A nanobody against a ToxN/AbiQ family toxin

The starting design was a 120-residue nanobody, modelled with its three binding loops (CDR1, CDR2 and CDR3) and part of its framework against a ToxN/AbiQ family toxin from a type III toxin-antitoxin system. Nothing was tested at the bench: the structures and all effects on binding were model predictions.

Target sequence: MNALRIYRVTDHYIAFLHSRDSRVQFNKQTSRPYVGVVLHVGEFKYFVPMESPKPHHKKIKPGTHILKMDDGRLGLLGFNNMIPVRDDVLITFDIAEEPDADYSALLQKQAYFCNRNKSEIFGKAARTYYDVVNGKNKFLASISCDFKKLEKACKQFDLNR

Starting nanobody: QVQLQESGGGLVQAGGSLRLSCAASGSSATPSIMGWYRQAPGKQRELLASIYRSGYQKYADSVKDRFTISRDNAKNTVYLQINSLKPEDTAVYYCNSYRRRLDGEDEEYWGQGTQVTVSS

The predicted pose of the binder on its target:
Amino acid sequence: MNALRIYRVTDHYIAFLHSRDSRVQFNKQTSRPYVGVVLHVGEFKYFVPMESPKPHHKKIKPGTHILKMDDGRLGLLGFNNMIPVRDDVLITFDIAEEPDADYSALLQKQAYFCNRNKSEIFGKAARTYYDVVNGKNKFLASISCDFKKLEKACKQFDLNR
Amino acid sequence: QVQLQESGGGLVQAGGSLRLSCAASGSSATPSIMGWYRQAPGKQRELLASIYRSGYQKYADSVKDRFTISRDNAKNTVYLQINSLKPEDTAVYYCNSYRRRLDGEDEEYWGQGTQVTVSS
Repeated sequence: MNALRIYRVTDHYIAFLHSRDSRVQFNKQTSRPYVGVVLHVGEFKYFVPMESPKPHHKKIKPGTHILKMDDGRLGLLGFNNMIPVRDDVLITFDIAEEPDADYSALLQKQAYFCNRNKSEIFGKAARTYYDVVNGKNKFLASISCDFKKLEKACKQFDLNR
Repeated sequence: QVQLQESGGGLVQAGGSLRLSCAASGSSATPSIMGWYRQAPGKQRELLASIYRSGYQKYADSVKDRFTISRDNAKNTVYLQINSLKPEDTAVYYCNSYRRRLDGEDEEYWGQGTQVTVSS
């Protein structure tokens, strides 16, 4: 199984995807971390956004589209908001170079957790994609990115525009 | 709650410089990241520069040799020095504040923007 890494994505690309689908999350001045590659679909590589722990996460029930990392103590992976990302907009990221020491420590724990739980992460990514694209779960589709629409947008994206 | 006010925009000839300011009011909490975006007509908004609470700075490749972000903590103000201006730099420039929280929801605030127009 391939190792999982934490990446960041350029603001330009995220803004472009968001303009096509408002379910694409805001990029927080390029600071929003993504875990990938969690899924390959043809030429597309998928990356899932990570969230820091929040008080309301304790009340969220486990499900196909979410992974609560360390029972929510390390935050969430939101597969319903995963996106296809090209290499030319992917930012390699050394966690040790994160300027906020407390956040760097959280990212290290999150990266470690993800690599100890790869099978579950890959499984949830694949199931989420399948269920959304094939209309197997209308509620899930209503809260998820439109993966096919984003794949089209990914191919259309122009670095220079 | 928190309010961001940009200033320092205007009309400038190509090759000139401007210093944009972003004054924050309404809260004494230090944001995790302050930054500058711009949006030209018909284009997507783009992130230009960020300054972290620690003082660490990041720049978009397109501007890293001409733009400088800085901060004055006493005035609760962030600056963007924009040098060697080109007509392509014409845009509305926006200040953004982002505060990461582990005890609640993250906070994000935008200014209303300041126009920079570069004539040839």

Residues are numbered sequentially along each chain, without an antibody numbering scheme. The binder's Ile33, Gly35, Tyr37, Leu47, Ser50 and Asn96 gathered around Gln29, in a loop of the target. Binder Tyr52 and Tyr56 lay against target Pro99, while CDR3 reached across target Lys28, Pro53, Lys54, His56, Asp100 and Tyr103. Each candidate was made from the best design so far, called the parent, and compared with it.

The first candidate changed isoleucine 33 to valine in CDR1 and was expected to hurt binding. Ile33 had packed against target Gln29 and hydrogen-bonded to it through the backbone. With valine, one carbon smaller, the model could not place the nanobody reliably, and the old contacts did not explain why.

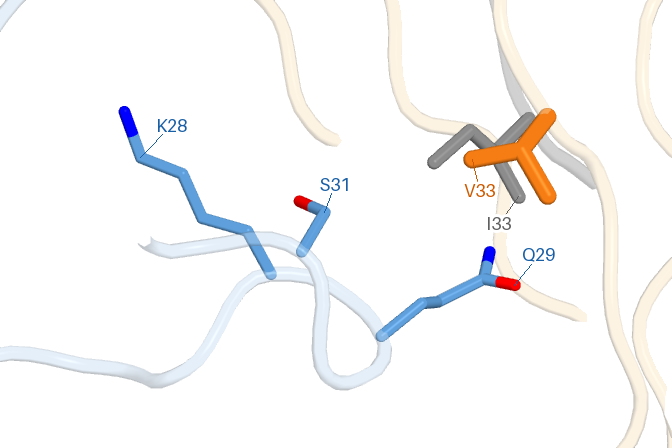
Isoleucine 33 to valine near target Lys28, Gln29 and Ser31, with the old side chain gray, the new one orange and target residues blue. In every panel, a dashed line is a polar contact in that particular model; the description keeps to bonds found in a majority of the models.

Mutating glycine 35 to serine, also in CDR1, was expected to hurt. The glycine backbone had made a hydrogen bond to target Gln29, and the mutant had no dependable docking. Glycine's lack of a side chain may have left room that the glutamine needed.

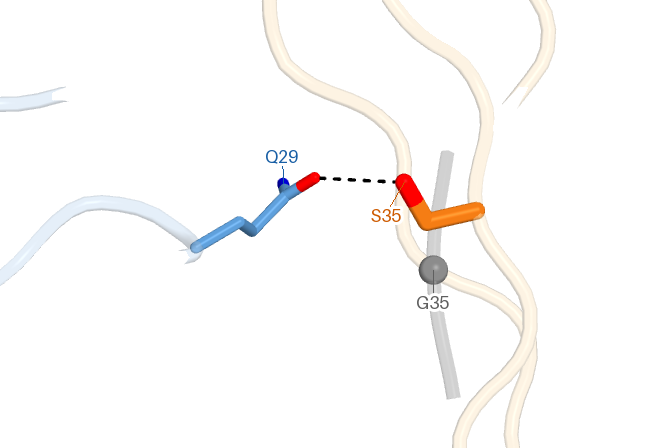
Glycine 35 to serine beside target Gln29.

In CDR3, aspartate 106 to asparagine was predicted to hurt. Asp106 had formed salt bridges with target Lys28 and Lys54. Asparagine has nearly the same shape but no charge, so the uncertain placement that followed suggested a role for the negative charge.

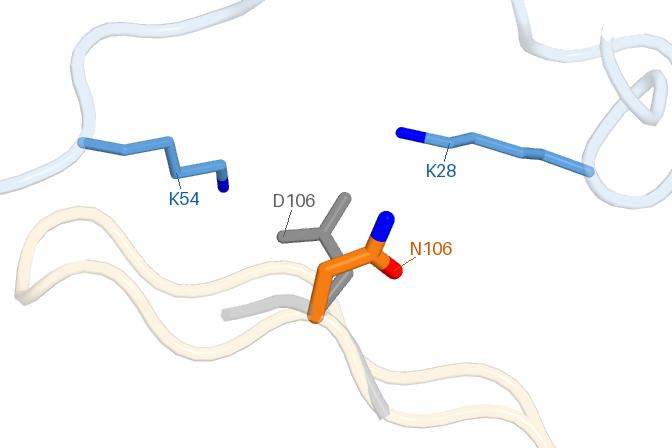
Aspartate 106 to asparagine, overlaid on the parent's pose, with target Lys28 and Lys54.

The next candidate took tyrosine 52 to valine in CDR2, and the expected effect was harmful. The tyrosine had rested on target Pro99, whereas the mutant found no convincing position. A short, branched side chain probably could not cover the same surface as the ring.

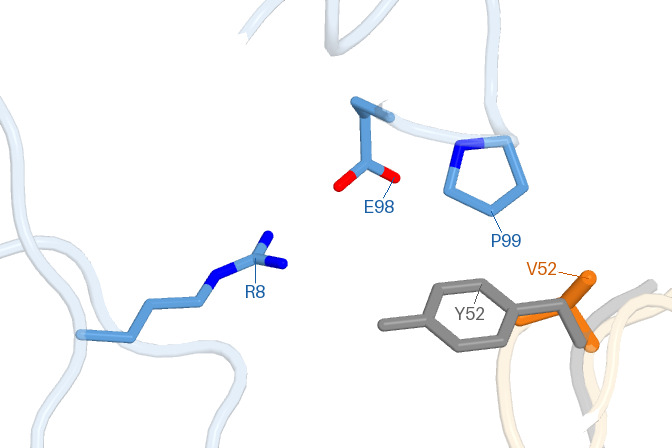
Tyrosine 52 to valine, overlaid on the parent's pose, near target Arg8, Glu98 and Pro99.

Changing aspartate 106 to serine was expected to hurt. The model could not settle on a complex once a small, neutral hydroxyl replaced the acid that had paired with target Lys28 and Lys54. As with asparagine, polarity without charge seemed insufficient.

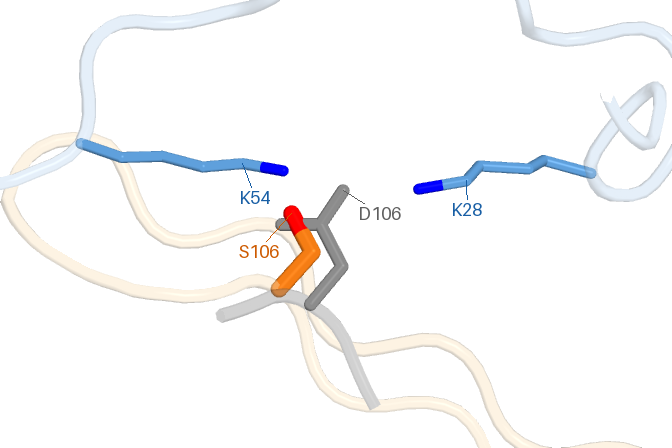
Aspartate 106 to serine with target Lys28 and Lys54.

Tyrosine 52 to glutamate was predicted to hurt, and no trustworthy arrangement emerged. The mutation removed the ring from target Pro99 and introduced a negative charge near target Glu98 and Asp100. Repulsion was possible, but the missing ring was the explanation shared with valine. The starting design remained the parent.

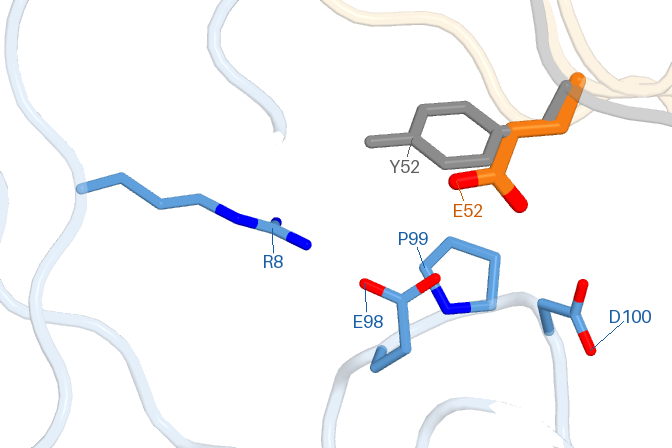
Tyrosine 52 to glutamate, overlaid on the parent's pose, near target Arg8, Glu98, Pro99 and Asp100.

Glycine 104 to alanine, in CDR3, was expected to help. The glycine had only grazed target Lys54 and Pro55, but the alanine made a backbone hydrogen bond to Lys54. Alanine restricts backbone freedom, which may have steadied the loop. Elsewhere, binder Gln44 gained a hydrogen bond to the backbone of target Phe16, and binder Tyr37 stopped packing on target Asp11. This candidate became the parent.

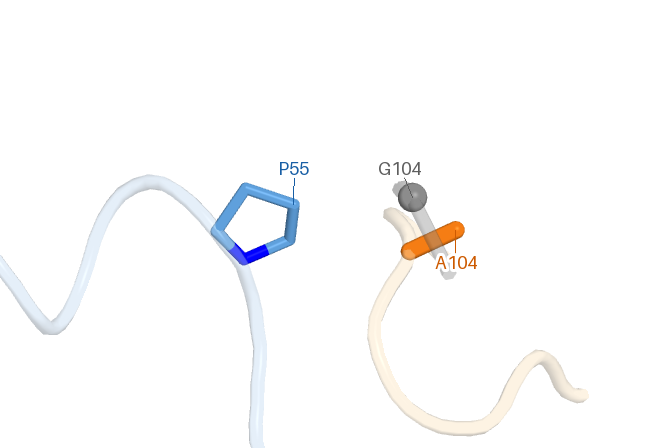
Glycine 104 to alanine beside target Pro55.

Replacing tyrosine 98 with aspartate in CDR3 was expected to hurt badly. Tyr98 had both packed against target Lys28 and hydrogen-bonded to it, and the mutant could not be docked with confidence. An acid might seem a natural partner for lysine, but aspartate probably lacked the reach and flat surface of the ring.

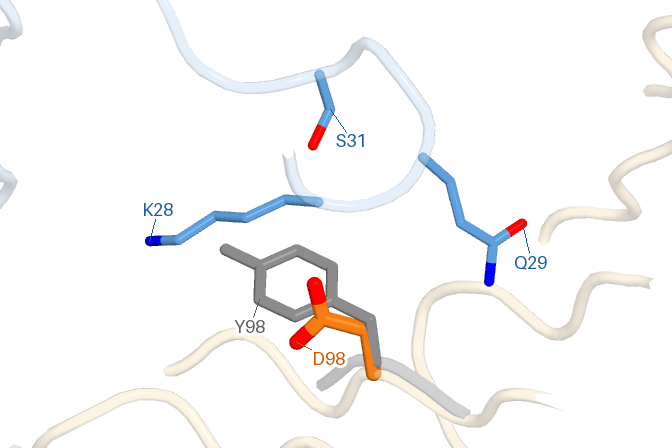
Tyrosine 98 to aspartate, overlaid on the parent's pose, near target Lys28, Gln29 and Ser31.

Isoleucine 33 to valine, now in the Ala104 parent, was predicted to hurt substantially. Ile33 had still been packing on target Gln29, and with valine the nanobody's position became uncertain. The contacts gave no clear reason for so large an effect.

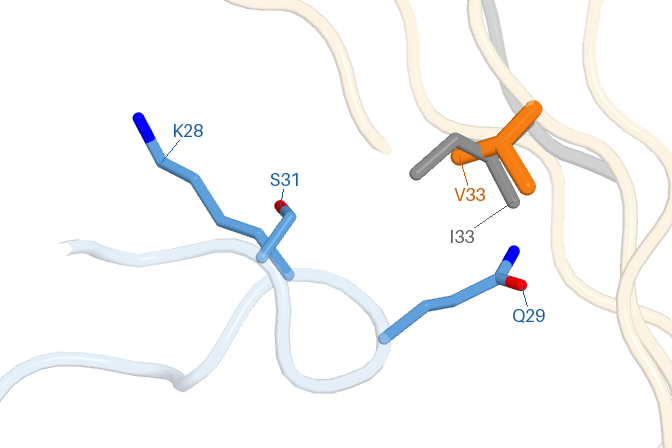
Isoleucine 33 to valine near target Lys28, Gln29 and Ser31.

For asparagine 96 to aspartate, at the base of CDR3, the model forecast severe harm. Asn96 had hydrogen-bonded to target Gln29 through both backbone and side chain, while the mutant yielded no reliable complex. Aspartate lacks the amide's hydrogen-bond donor and would put a charge in a crowded spot, either of which could have been responsible.

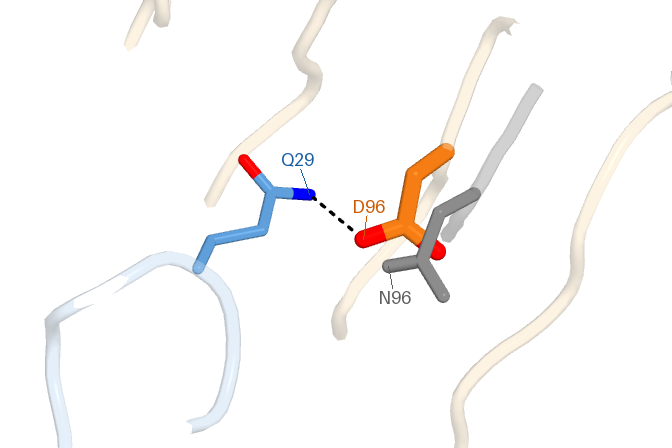
Asparagine 96 to aspartate beside target Gln29.

Methionine 34 to tyrosine in CDR1 was expected to hurt a great deal. Met34 had scarcely met target Gln29, so lost contacts did not account for the doubtful docking. This position usually points into a nanobody's core, where a bulky ring might have displaced the neighbouring residues.

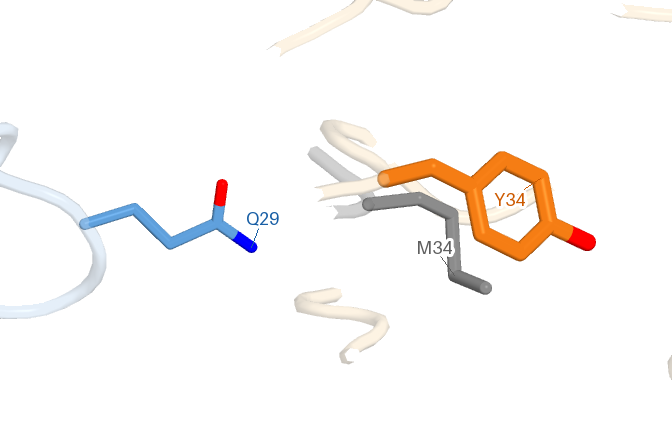
Methionine 34 to tyrosine near target Gln29.

The CDR3 mutation leucine 102 to isoleucine was expected to help. In the parent, the leucine only brushed target Ser52, Pro53, Asp102 and Leu106, whereas isoleucine packed against Pro53 and Leu106. The two side chains are the same size, so branching nearer the backbone probably suited this nonpolar patch. Although binder Gln44 lost its contacts with target Phe16, the candidate became the parent.

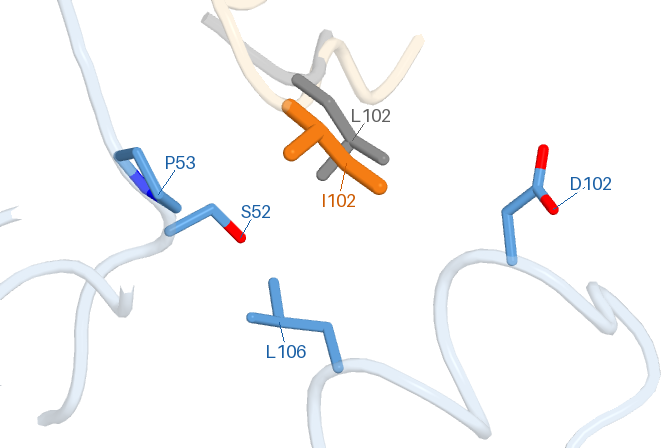
Leucine 102 to isoleucine among target Ser52, Pro53, Asp102 and Leu106.

One candidate combined isoleucine 33 to asparagine, tyrosine 98 to tryptophan and arginine 100 to tyrosine, and together they were expected to hurt. The nanobody shifted. Its residue 33 traded packing on target Gln29 for a hydrogen bond to target Asp100, and Trp98 kept none of the tyrosine's hold on target Lys28. The binder's Arg100 had packed on target Tyr103 while lying near the like charge of target Arg8; its replacement packed on target Ser52 and Tyr103.

New contacts appeared elsewhere, including a salt bridge from binder Arg53 to target Asp102, but binder Ser50 and the Asn96 backbone lost their hydrogen bonds to target Gln29. Loosening that cluster may have outweighed the gains, though no single mutation could be blamed.

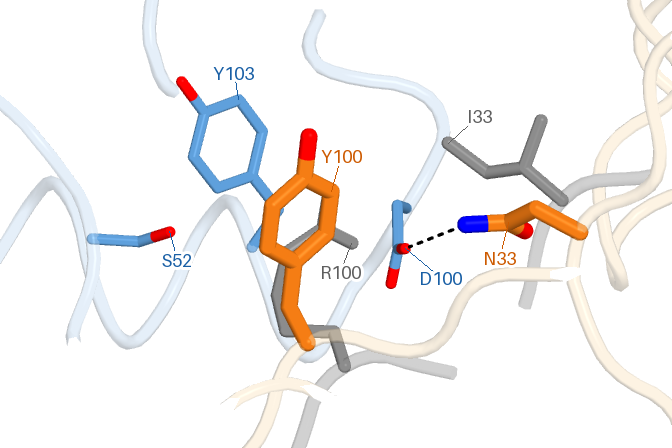
Arginine 100 to tyrosine and isoleucine 33 to asparagine, with the parent overlaid on the new pose, near target Ser52, Asp100 and Tyr103.

Isoleucine 33 to valine, made in the parent carrying both Ala104 and Ile102, was expected to help. Valine packed on target Gln29 as isoleucine had, and the differences lay around it. Binder Tyr52 and Tyr56 left target Pro99, and Tyr52 hydrogen-bonded to the Gln29 backbone. Binder Tyr98 lost its hydrogen bond to target Lys28 but gained packing on target Ser31.

This candidate became the parent. The same mutation had been unfavorable twice, so its effect depended on the surrounding sequence. Perhaps Ile102 secured CDR3 enough for the nanobody to settle differently around Gln29.

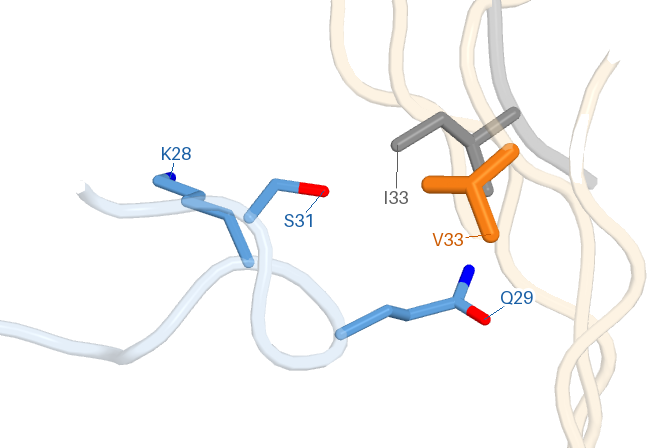
Isoleucine 33 to valine near target Lys28, Gln29 and Ser31.

Serine 32 to glutamine in CDR1 was expected to hurt markedly. The serine had no lasting contact with the target, and the glutamine merely skimmed target Asp100. Binder Tyr52 returned to target Pro99 and lost its bond to the Gln29 backbone. Packing of binder Tyr98 on target Ser31 and binder Ile102 on target Asp102 also disappeared, although binder Arg100 gained a hydrogen bond to Ser31. The harm appeared to be indirect.

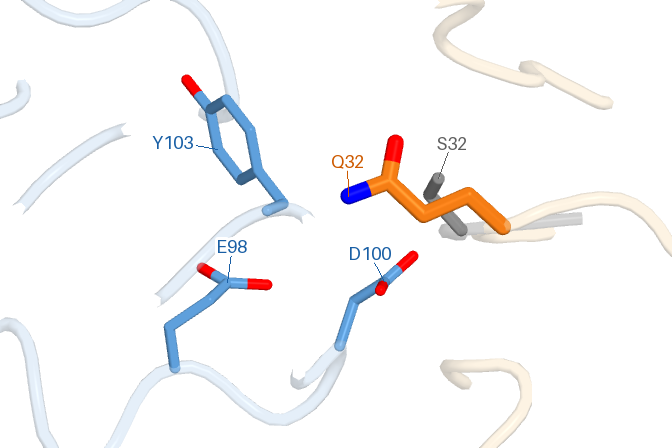
Serine 32 to glutamine near target Glu98, Asp100 and Tyr103.

Serine 32 to glutamine was then combined with arginine 53 to serine in CDR2 and glutamate 108 to aspartate in CDR3, and the set was predicted to help. Gln32 again made only glancing contact with target Asp100, and Ser53 gave up the arginine's salt bridge to that residue. Asp108 kept the glutamate's salt bridge to target Lys28.

Elsewhere, binder Lys58 gained a salt bridge to target Asp11 and a hydrogen bond to target Thr30, while hydrogen bonds from binder Gln44 to target Ser19 and from the binder's Asn96 backbone to target Gln29 were lost. Since Gln32 alone had been unfavorable, one or both companions presumably offset it or changed its effect, but their roles were not separated. All three mutations passed into the new parent.

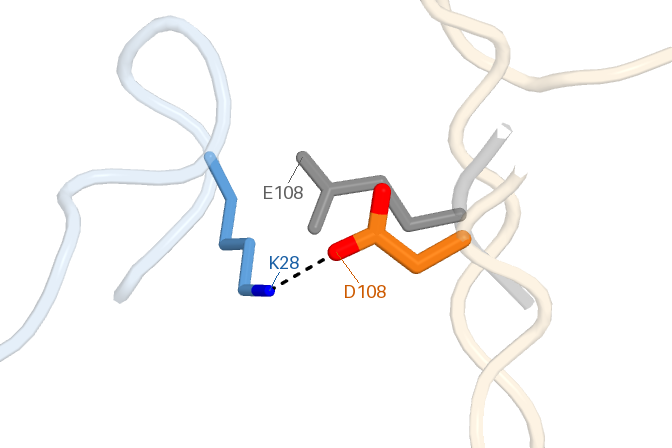
Glutamate 108 to aspartate beside target Lys28.

Glycine 35 to alanine was expected to hurt heavily. By now Gly35 made only faint contact with target Gln29, yet an added methyl group left the complex unresolved. Together with the serine result, this suggested that the glycine's value lay in the space it left open.

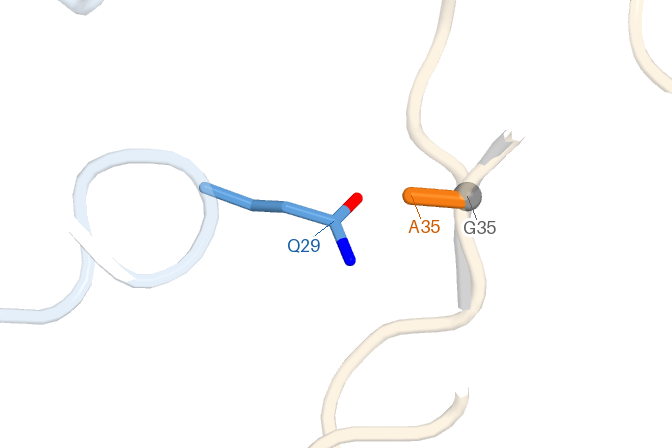
Glycine 35 to alanine, overlaid on the parent's pose, beside target Gln29.

With serine 50 to leucine in CDR2, the prediction was again for serious harm. Ser50 had hydrogen-bonded to target Gln29, and the mutant had no credible placement. Leucine's side chain cannot make that bond, and its bulk probably crowded the glutamine. The parent was kept.

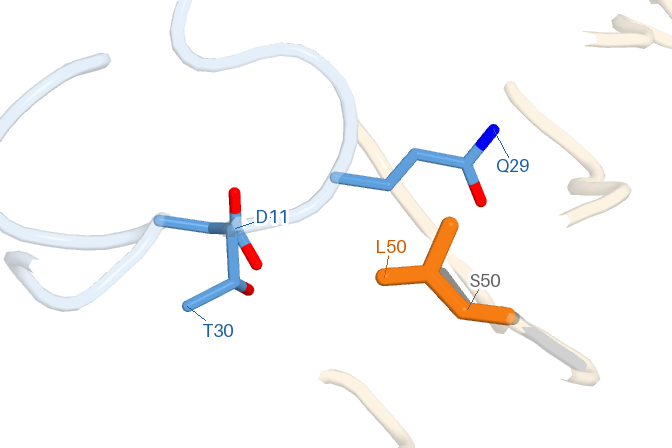
Serine 50 to leucine, overlaid on the parent's pose, near target Asp11, Gln29 and Thr30.

The best design overall carried Gln32, Val33, Ser53, Ile102, Ala104 and Asp108. It was predicted to bind far better than the starting design, with a confidently modelled interface.

Final nanobody: QVQLQESGGGLVQAGGSLRLSCAASGSSATPQVMGWYRQAPGKQRELLASIYSSGYQKYADSVKDRFTISRDNAKNTVYLQINSLKPEDTAVYYCNSYRRRIDAEDEDYWGQGTQVTVSS

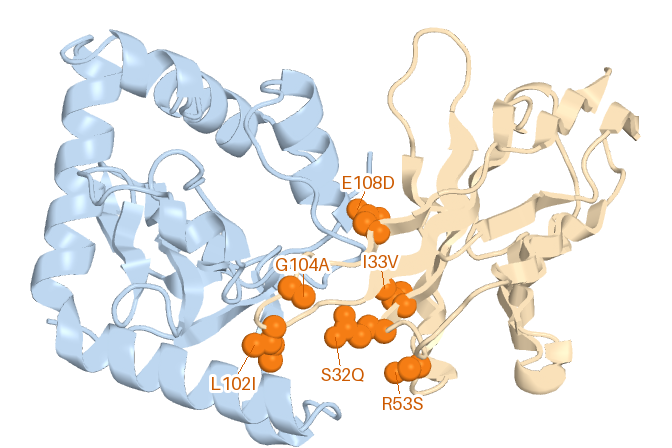
The final complex, with the target pale blue, the binder pale orange and side chains that differ from the start shown as orange spheres.

The predictions favored, above all, a close-fitting pocket for target Gln29. The binder lined it with Val33, Tyr37 and Leu47, supplied hydrogen bonds from Ser50, Asn96 and the aromatic Tyr52, and left room at Gly35. Beside it, binder Tyr98 covered target Lys28 and Ser31, and binder Lys58 met target Asp11 and Thr30.

Along CDR3, the favored design paired acids with the target's lysines, Asp106 with Lys54 and Asp108 with Lys28. Binder Ile102 fitted the patch at target Pro53 and Leu106, Arg100 lay on target Tyr103, and Glu105 hydrogen-bonded to target His56. The backbone of binder residues 101, 103 and 104 held target Pro53 and Lys54, with alanine preferred to glycine at 104.

The predictions argued against added bulk at binder positions 34, 35 and 50, aspartate at 96 or 98, a neutral residue at 106, and loss of the ring at 52. At positions 32 and 33, the favored side chain depended on the rest of the binder, so mutations there are best judged afresh in each new parent.